The target is a bacterial STAS domain-containing protein. The site on it combines short stretches of strand with neighbouring loops and helices, and presents aromatic and aliphatic side chains among many charged ones.

Target sequence: MFEVEALVAKNRLVVRLWGDLTADEARRVGDAAVAAIDRLRPRFDLLSDLKGVTSLCSESTVQMRRIMEAAKARGFRRVVRVVGRSAEAALVFERTSREMGYDAYLAFSLEEAERLLDVGAP

The binder is a nanobody, starting from this sequence: EVQLVESGGRLVRTGGSLRLSCAASGSILNFAQIGWFRQAPGKEREVVALIRRDGGSPWHADFVKGRFTISRDNAKNTVYLQMNSLKPEDTAVYYCAAYGPDDNKYYWGQGTQVTVSS

Co-folded model of the target and the binder:
């Protein structure tokens, strides 16, 4: 399951994933996120909420790279990733971030992530 | 620039305890977040525990819950990882990492080896 939203007033892309993410869902997330980036201004923030994810597939990594390529082209400020207590779902995204040369700030709840982005540097 | 130096890693027996230290070259309050990661041979690096600048509750990964405790001493610019009830699967290089909010990157220490023997 997923939600993708461009918060234009806050200059923020919000991607929320939960449950088992299928390859078709991963592609739809990629399409929606790339389109949402076109609606945002340079130096936008990306908030990625993974707290509810139970499983990911290999297509998730493909689409994450696609999204982050678009984000780099547009110019992003900060990535915040909301992690649950399980490390397994987050490891794929952490490795991919290192490979692409950026780091996500790791938050423990959506509320924390929003607070950090709303008031600037965490 | 930013320098993080881990210490305290050594060989310990199963069931033993160990305390890791991470000394920062500047104030740890300059970082939005600081914490401990580990990497066992042939495995992906994984987050162990994190603490935030704003003083919120520390976060610990499920695989260390109840056994490891992260803490900090702002006056000494040092972050600690208290490791109790150690298991052979805790054998890894433990890294201190701090998030620099101005450049949106983690800064990494050199790592300290923890080996837990049966």
């Amino acid at each position: 399951m997923f939600e993708v939203e461009a918060l234009v007033a806050k200059n923020r892309l919000v991607v929320r994933l939960w449950g088992d993410l299928t390859a078709d869902e991963a592609r739809r997330v990629g399409d929606a996120a790339v389109a949402a980036i076109d609606r945002l201004r340079p130096r936008f923030d990306l908030l990625s909420d993974l707290k509810g994810v139970t499983s990911l597939c290999s297509e998730s990594t493909v689409q994450m790279r696609r999204i982050m390529e678009a984000a780099k082209a547009r110019g992003f400020r900060r990535v915040v990733r909301v992690v649950g207590r399980s490390a397994e779902a987050a490891l794929v995204f952490e490795r991919t971030s290192r490979e692409m040369g950026y780091d996500a700030y790791l938050a423990f709840s959506l509320e924390e992530a929003e607070r950090l982005l709303d008031v600037g540097a965490p | 620039e930013v320098q993080l130096v881990e210490s305290g890693g050594r060989l310990v027996r199963t069931g033993g305890s160990l305390r890791l230290s991470c000394a920062a070259s500047g104030s740890i309050l300059n970082f939005a977040q600081i914490g401990w990661f580990r990497q066992a041979p042939g495995k992906e690096r994984e987050v162990v525990a994190l603490i935030r600048r704003d003083g919120g509750s520390p976060w610990h990964a499920d695989f260390v819950k109840g056994r490891f405790t992260i803490s900090r001493d702002n006056a000494k610019n040092t972050v600690y990882l208290q490791m109790n009830s150690l298991k052979p699967e805790d054998t890894a290089v433990y890294y201190c990492a701090a998030y620099g909010p101005d450049d949106n990157k983690y800064y990494w220490g050199q790592g300290t080896q923890v080996t837990v023997s049966s």

All structures and outcomes here are computed predictions about the interface, not measurements. Numbering runs sequentially along each chain, not by an antibody scheme, and residues are the nanobody's unless assigned to the target. Each variant is made from, and compared with, the best design so far, called the template.

With aspartate in place of Trp59 in CDR2 and arginine in place of Tyr106 in CDR3, predicted affinity increases greatly. Asp59 still lies against target Phe108 but gives up the tryptophan's packing on target Arg85. Arg106 keeps the contacts with target Asp103, adding a salt bridge to target Glu94 and a hydrogen bond to the backbone of target Ala104. The pose also shifts, so the gain cannot be assigned to either side chain. This variant becomes the template.

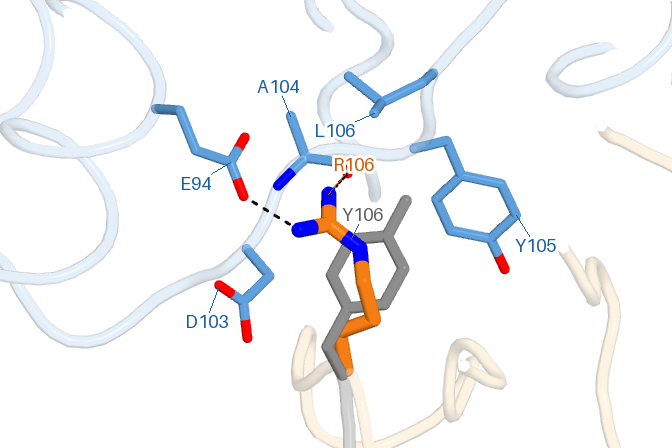
Arginine (orange) in place of Tyr106 (gray), with target residues in blue, including Glu94, Asp103 and Ala104. These views use one predicted model apiece and draw its polar contacts as dashes; the description keeps to bonds found in a majority of the models.

A variant with tryptophan in place of Asp59, glycine in place of Tyr99 and serine in place of Arg106 scores far below the template. It cannot be placed reliably on the target, so only the old contacts guide us. Tyr99, in CDR3, normally covers target Asp103, Ala104 and Tyr105, and glycine has no side chain to do that.

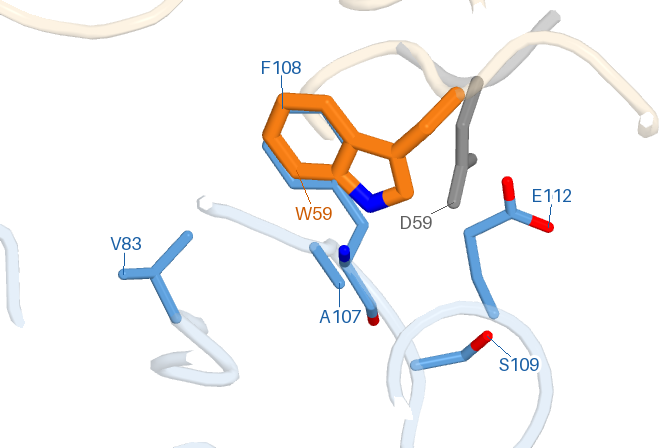
Tryptophan in place of Asp59, overlaid on the template's pose near target Phe108 and Glu112.

Glycine in place of Tyr99 with aspartate in place of Arg106 is expected to give a much weaker binder. Again no trustworthy pose emerges. Besides losing the ring, the variant puts an acid where arginine pairs with target Glu94, plausibly turning attraction into repulsion.

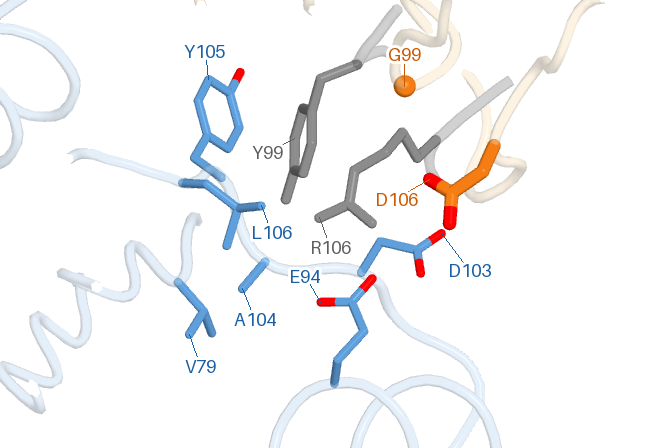
Aspartate in place of Arg106 and glycine in place of Tyr99, overlaid on the template's pose near target Glu94, Asp103 and Tyr105.

Putting glycine in place of Gln33 in CDR1 and proline in place of Asn104 in CDR3 decreases predicted affinity sharply. The binding geometry is uncertain here too. In the template, Asn104 hydrogen-bonds to the backbone of target Arg77, which proline's side chain cannot do, and glycine may loosen CDR1.

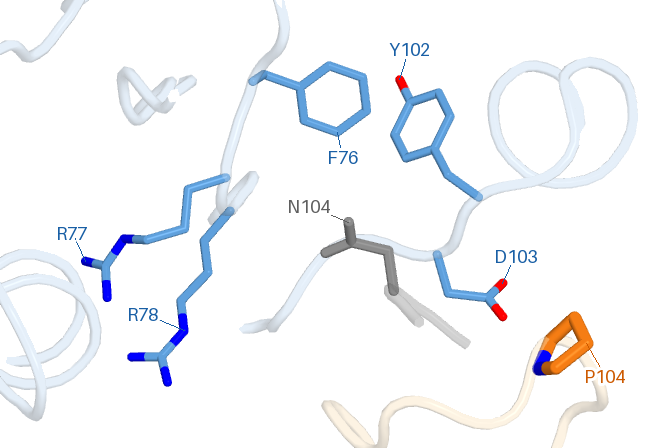
Proline in place of Asn104, overlaid on the template's pose near target Arg77 and Asp103.

With tyrosine in place of Arg52, glutamine in place of Lys105 and tyrosine in place of Arg106, the design scores above the template. In CDR2, Arg52 pairs with target Glu112 but sits close to target Arg115; tyrosine removes that likely repulsion and rests against target Tyr105 and Glu112. Gln105 keeps the hydrogen bond to the backbone of target Gly101. The restored Tyr106 trades its predecessor's salt bridge for packing on target Leu106 and a hydrogen bond to that residue's backbone. All three mutations are carried forward.

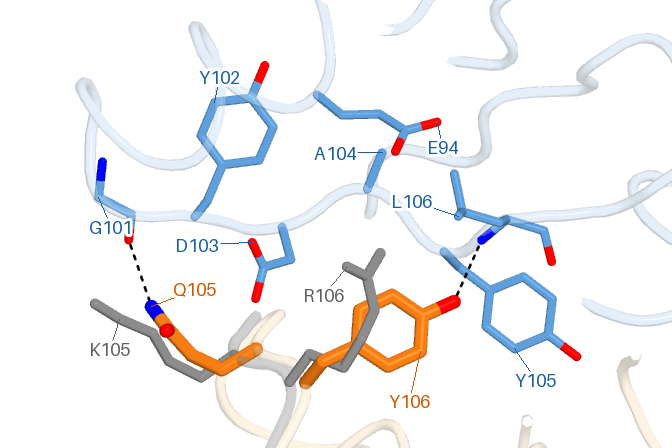
Tyrosine in place of Arg106 and glutamine in place of Lys105, beside target Gly101, Asp103 and Leu106.

Leucine in place of Tyr99 plus glutamate in place of Asn104 scores far below the new template. Leucine still meets target Tyr105 but loses target Asp103 and Ala104. Glutamate gives up the hydrogen bonds to the backbone of target Arg77 and Asp103, and its charge probably sits poorly near that aspartate.

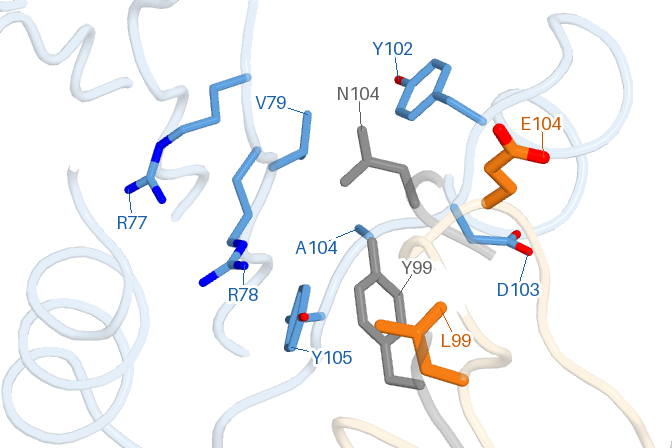
Leucine in place of Tyr99 and glutamate in place of Asn104, with target Arg77, Asp103 and Tyr105.

In CDR2, asparagine in place of Gly55, phenylalanine in place of Gly56 and isoleucine in place of Asp59 bring a large decrease in predicted affinity. Phe56 gains packing on target Glu112 and Arg115, while Asn55 finds no stable partner. Ile59 cannot make the salt bridge that Asp59 forms with target Arg85 in this template, and Asp62 loses its backbone hydrogen bond to the same arginine. Replacing two glycines may also strain the loop.

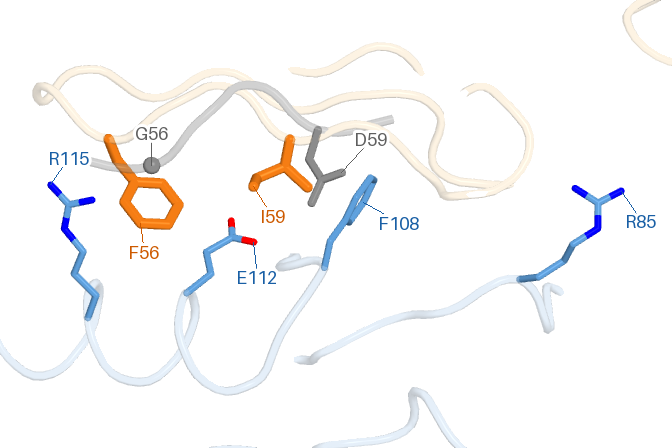
Isoleucine in place of Asp59 and phenylalanine in place of Gly56, with target Arg85, Phe108, Glu112 and Arg115.

The variant with aspartate in place of Tyr52 and arginine in place of Tyr99 is expected to be a far weaker binder. Asp52 only grazes the target, losing the ring's contacts with target Tyr105 and Glu112. Arg99 hydrogen-bonds to the backbone of target Asp103 and Ala104 but no longer packs against them, and nearby Asn104 and Gln105 lose hydrogen bonds of their own.

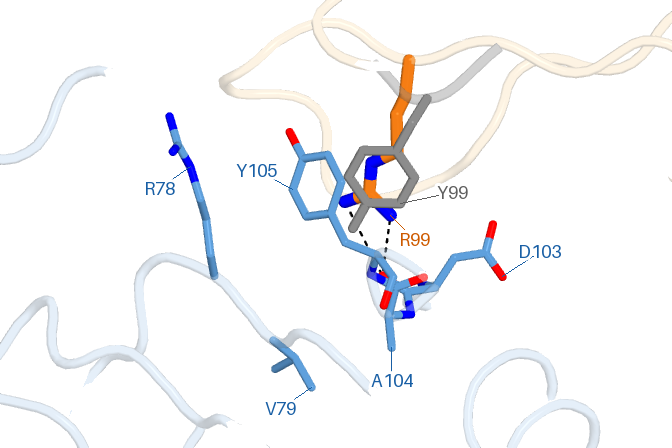
Arginine in place of Tyr99, beside target Asp103, Ala104 and Tyr105.

With tyrosine in place of Leu50 in CDR2 and histidine in place of Tyr106, predicted affinity decreases steeply. Position 50 moves from target Phe108 to target Leu106, while His106 holds target Asp103 but no longer reaches that leucine. The pose shifts, perhaps to accommodate the larger ring at 50, and the salt bridge from Asp59 to target Arg85 breaks.

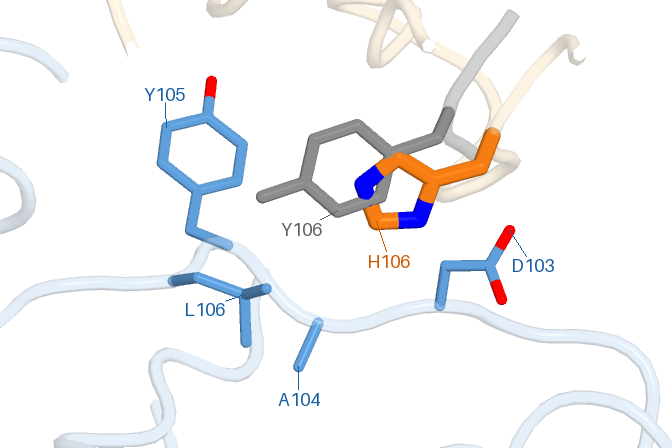
Histidine in place of Tyr106, beside target Asp103 and Leu106.

Lysine in place of Tyr99, paired with histidine in place of Tyr106, scores far below the template. Lysine reproduces much of the tyrosine's role, though not its packing on target Asp103. Histidine again misses target Leu106, and Asn104 lets go of target Arg77, so several modest losses may add up.

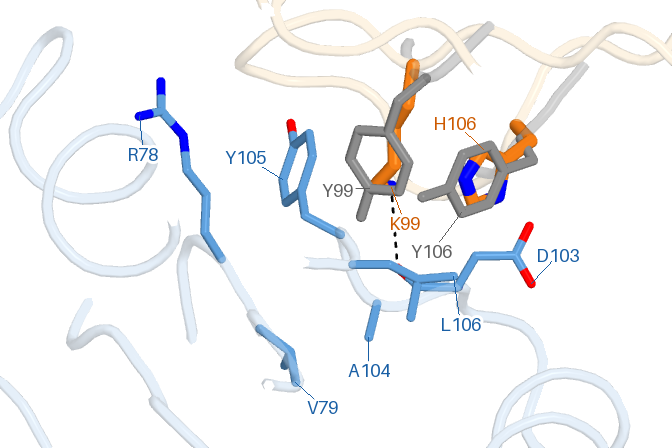
Lysine in place of Tyr99 and histidine in place of Tyr106, with target Asp103, Tyr105 and Leu106.

Combining leucine in place of Tyr99 with histidine in place of Asn104 is expected to give a weaker binder. Leu99 again retains only target Tyr105. His104, however, preserves the asparagine's hydrogen bonds and adds contact with target Phe76. The setback is smaller than when the same leucine comes with glutamate, suggesting that those bonds matter.

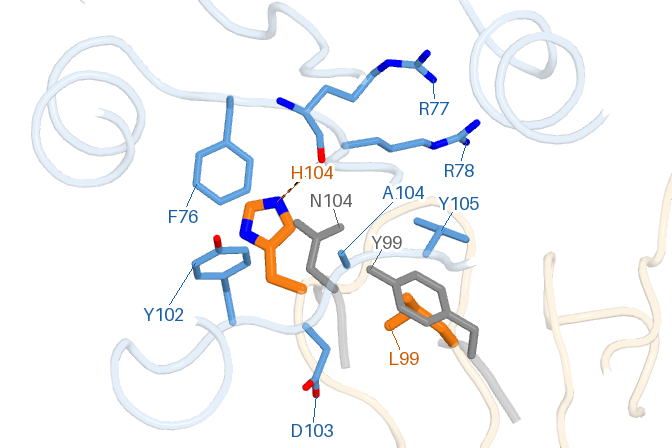
Histidine in place of Asn104 and leucine in place of Tyr99, with target Phe76, Arg77, Asp103 and Tyr105.

For asparagine in place of Tyr52, tryptophan in place of Asp59 and phenylalanine in place of Tyr106, predicted affinity decreases greatly. Asn52 exchanges packing for hydrogen bonds with target Tyr105 and Glu112, and Trp59 forfeits the salt bridge to target Arg85. Lacking a hydroxyl, Phe106 cannot bond to the backbone of target Leu106, and its packing there goes too.

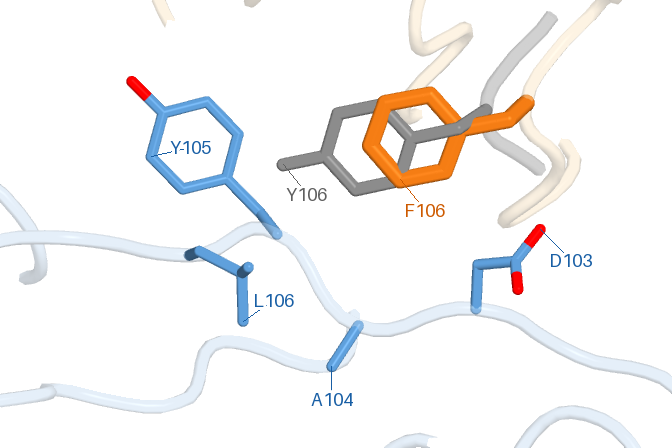
Phenylalanine in place of Tyr106, beside target Asp103 and Leu106.

A variant with leucine in place of Ala32 in CDR1 and aspartate in place of Gly55 is expected to be a stronger binder. Leucine settles against target Tyr105, which alanine hardly reaches. Asp55 only brushes target Arg115, although their charges are complementary. Gln33 gains a hydrogen bond to target Tyr105, and Tyr52 one to the backbone of target Phe108, apparently outweighing the bonds that Asp59 and Asp62 lose with target Arg85. Both mutations enter the template.

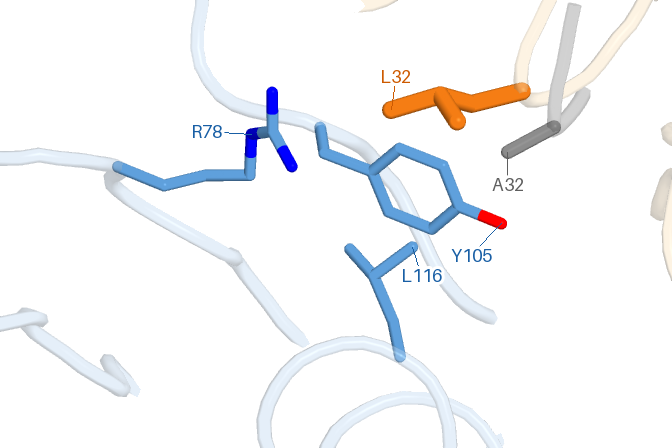
Leucine in place of Ala32, with target Arg78, Tyr105 and Leu116.

Valine in place of Asp59 with isoleucine in place of Tyr99 scores far below this template. Valine keeps target Phe108 and adds target Glu112. Isoleucine, like leucine, touches target Tyr105 but abandons target Asp103 and Ala104, and Gln33 loses its hold on that tyrosine.

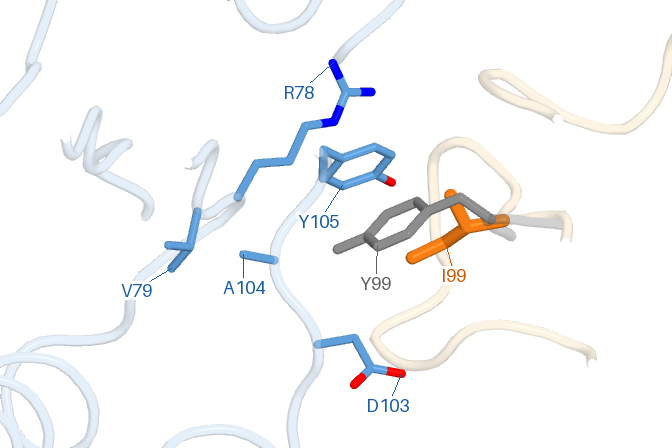
Isoleucine in place of Tyr99, beside target Asp103, Ala104 and Tyr105.

With tyrosine in place of Asp59 and lysine in place of Pro101 in CDR3, predicted affinity decreases sharply. The local contacts do not explain it: position 59 still meets target Phe108, and the backbone at 101 still bonds to target Arg78. Farther off, Glu44 loses its salt bridge to target Arg95, though Arg45 gains one to target Glu94. Proline's rigidity may be missed.

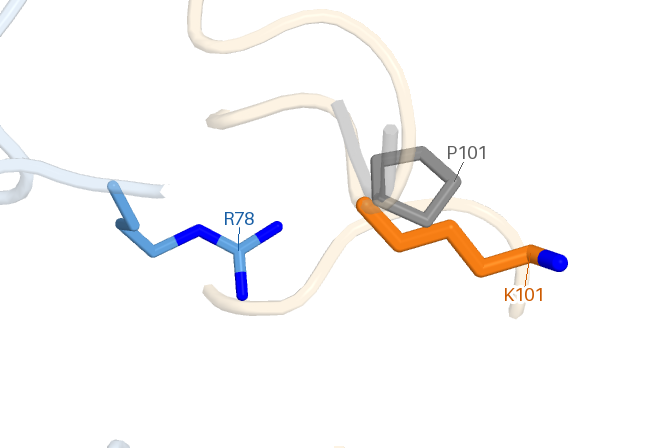
Lysine in place of Pro101, beside target Arg78.

Threonine in place of Tyr52 and glutamate in place of Asp55 leave predicted affinity about unchanged. Threonine largely withdraws from target Tyr105, Ala107, Phe108 and Glu112, and Glu55 makes no lasting contact. The ring at 52 therefore seems less important than its contacts suggest. The template keeps Tyr52 and Asp55.

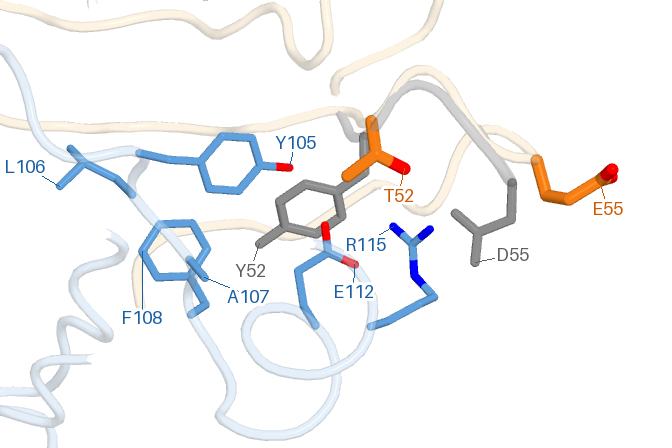
Threonine in place of Tyr52 and glutamate in place of Asp55, with target Tyr105, Glu112 and Arg115.

The variant carrying proline in place of Asn104 and lysine in place of Gln105 scores below the template. Proline retains the main-chain hydrogen bond with target Asp103 but loses the bond to target Arg77, and Pro101 releases target Arg78. Position 105 stays peripheral with either side chain.

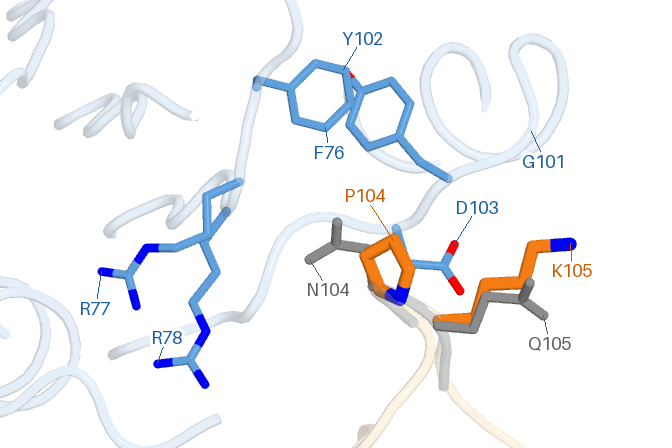
Proline in place of Asn104 and lysine in place of Gln105, with target Arg77, Arg78 and Asp103.

Asparagine in place of Leu32 together with tryptophan in place of Asn104 is expected to make a weaker binder. Asn32 contacts target Tyr105 and Leu116, and Trp104 lies against target Arg77 and Arg78. The hydrogen bonds from position 104 disappear, however, as do those from Gln33 to target Tyr105 and Pro101 to target Arg78. Extra bulk seems a poor substitute.

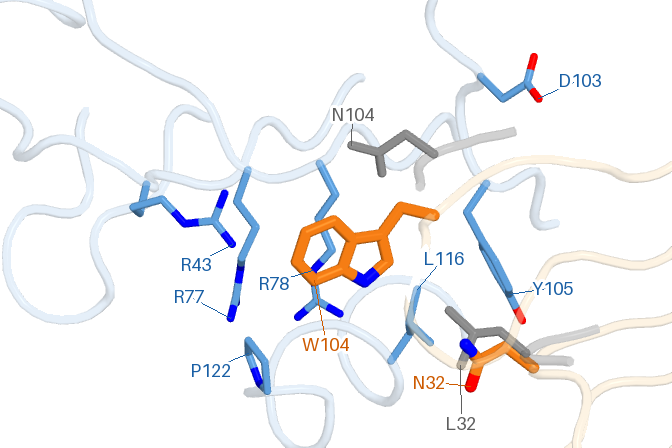
Tryptophan in place of Asn104 and asparagine in place of Leu32, with target Arg77, Arg78, Tyr105 and Leu116.

With alanine in place of Leu50 and leucine in place of Asp102 in CDR3, predicted affinity decreases. Alanine is too short to maintain the hydrophobic packing on target Leu106 and Phe108. Leu102 finds no consistent partner and removes a negative charge near target Arg78, which may also contribute.

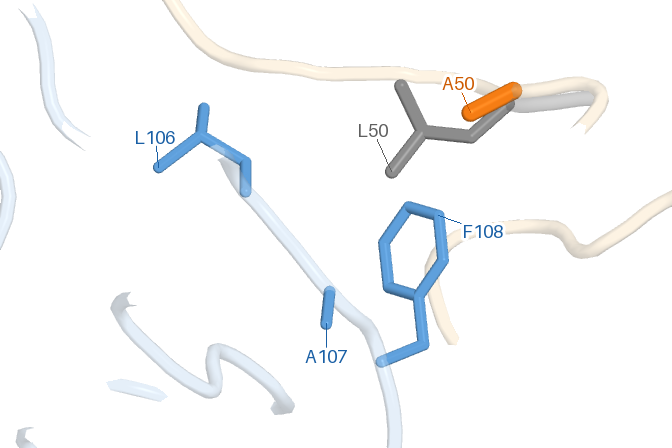
Alanine in place of Leu50, with target Leu106, Ala107 and Phe108.

The best design overall has leucine in place of Ala32, tyrosine in place of Arg52, aspartate in place of both Gly55 and Trp59, and glutamine in place of Lys105, with position 106 back at its original tyrosine. It scores far above the start, and its interface is predicted with confidence.

Its sequence: EVQLVESGGRLVRTGGSLRLSCAASGSILNFLQIGWFRQAPGKEREVVALIYRDDGSPDHADFVKGRFTISRDNAKNTVYLQMNSLKPEDTAVYYCAAYGPDDNQYYWGQGTQVTVSS

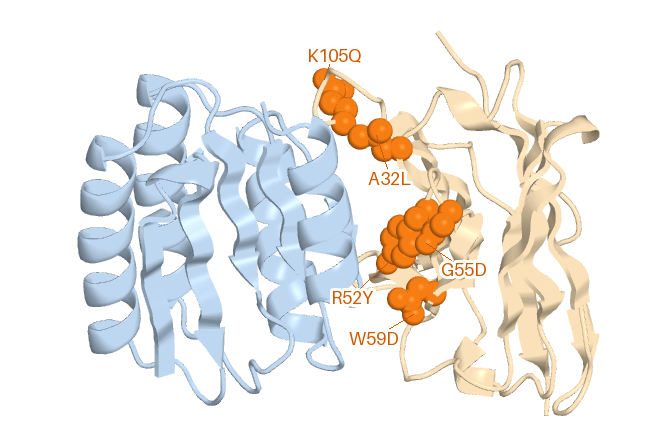
The final complex, with the target pale blue, the nanobody pale orange and side chains that differ from the start as orange spheres.

The predictions favor a binder that follows the target from Asp103 to Phe108, covering side chains while hydrogen-bonding to backbone. Because mutations come in groups, the preferences at single positions are inferences. The most consistent is for tyrosine at 99, which does both jobs: every variant with glycine, an aliphatic or a basic residue there scores lower. Tyrosine at 106 does likewise at target Leu106. Arginine there also features in an improved design, whereas histidine, phenylalanine, serine and aspartate appear only in poorer ones. Position 104 favors asparagine, bonded to the backbone of target Arg77 and Asp103, over proline, glutamate or tryptophan.

Around that core, the predictions favor Leu32 and Gln33 against target Tyr105, and a medium-sized hydrophobic residue, Leu50, against target Leu106 and Phe108, supported by framework Phe37 and Val47. Glu44 and Asp62 supply salt bridges to target Arg95 and Arg85. Aspartate is preferred at 59 over aromatic or branched hydrophobic residues, even when it forms no salt bridge, while 52 and 55 allow some latitude. The main thing to avoid is trading CDR3's hydrogen bonds to the target backbone for bulk or charge.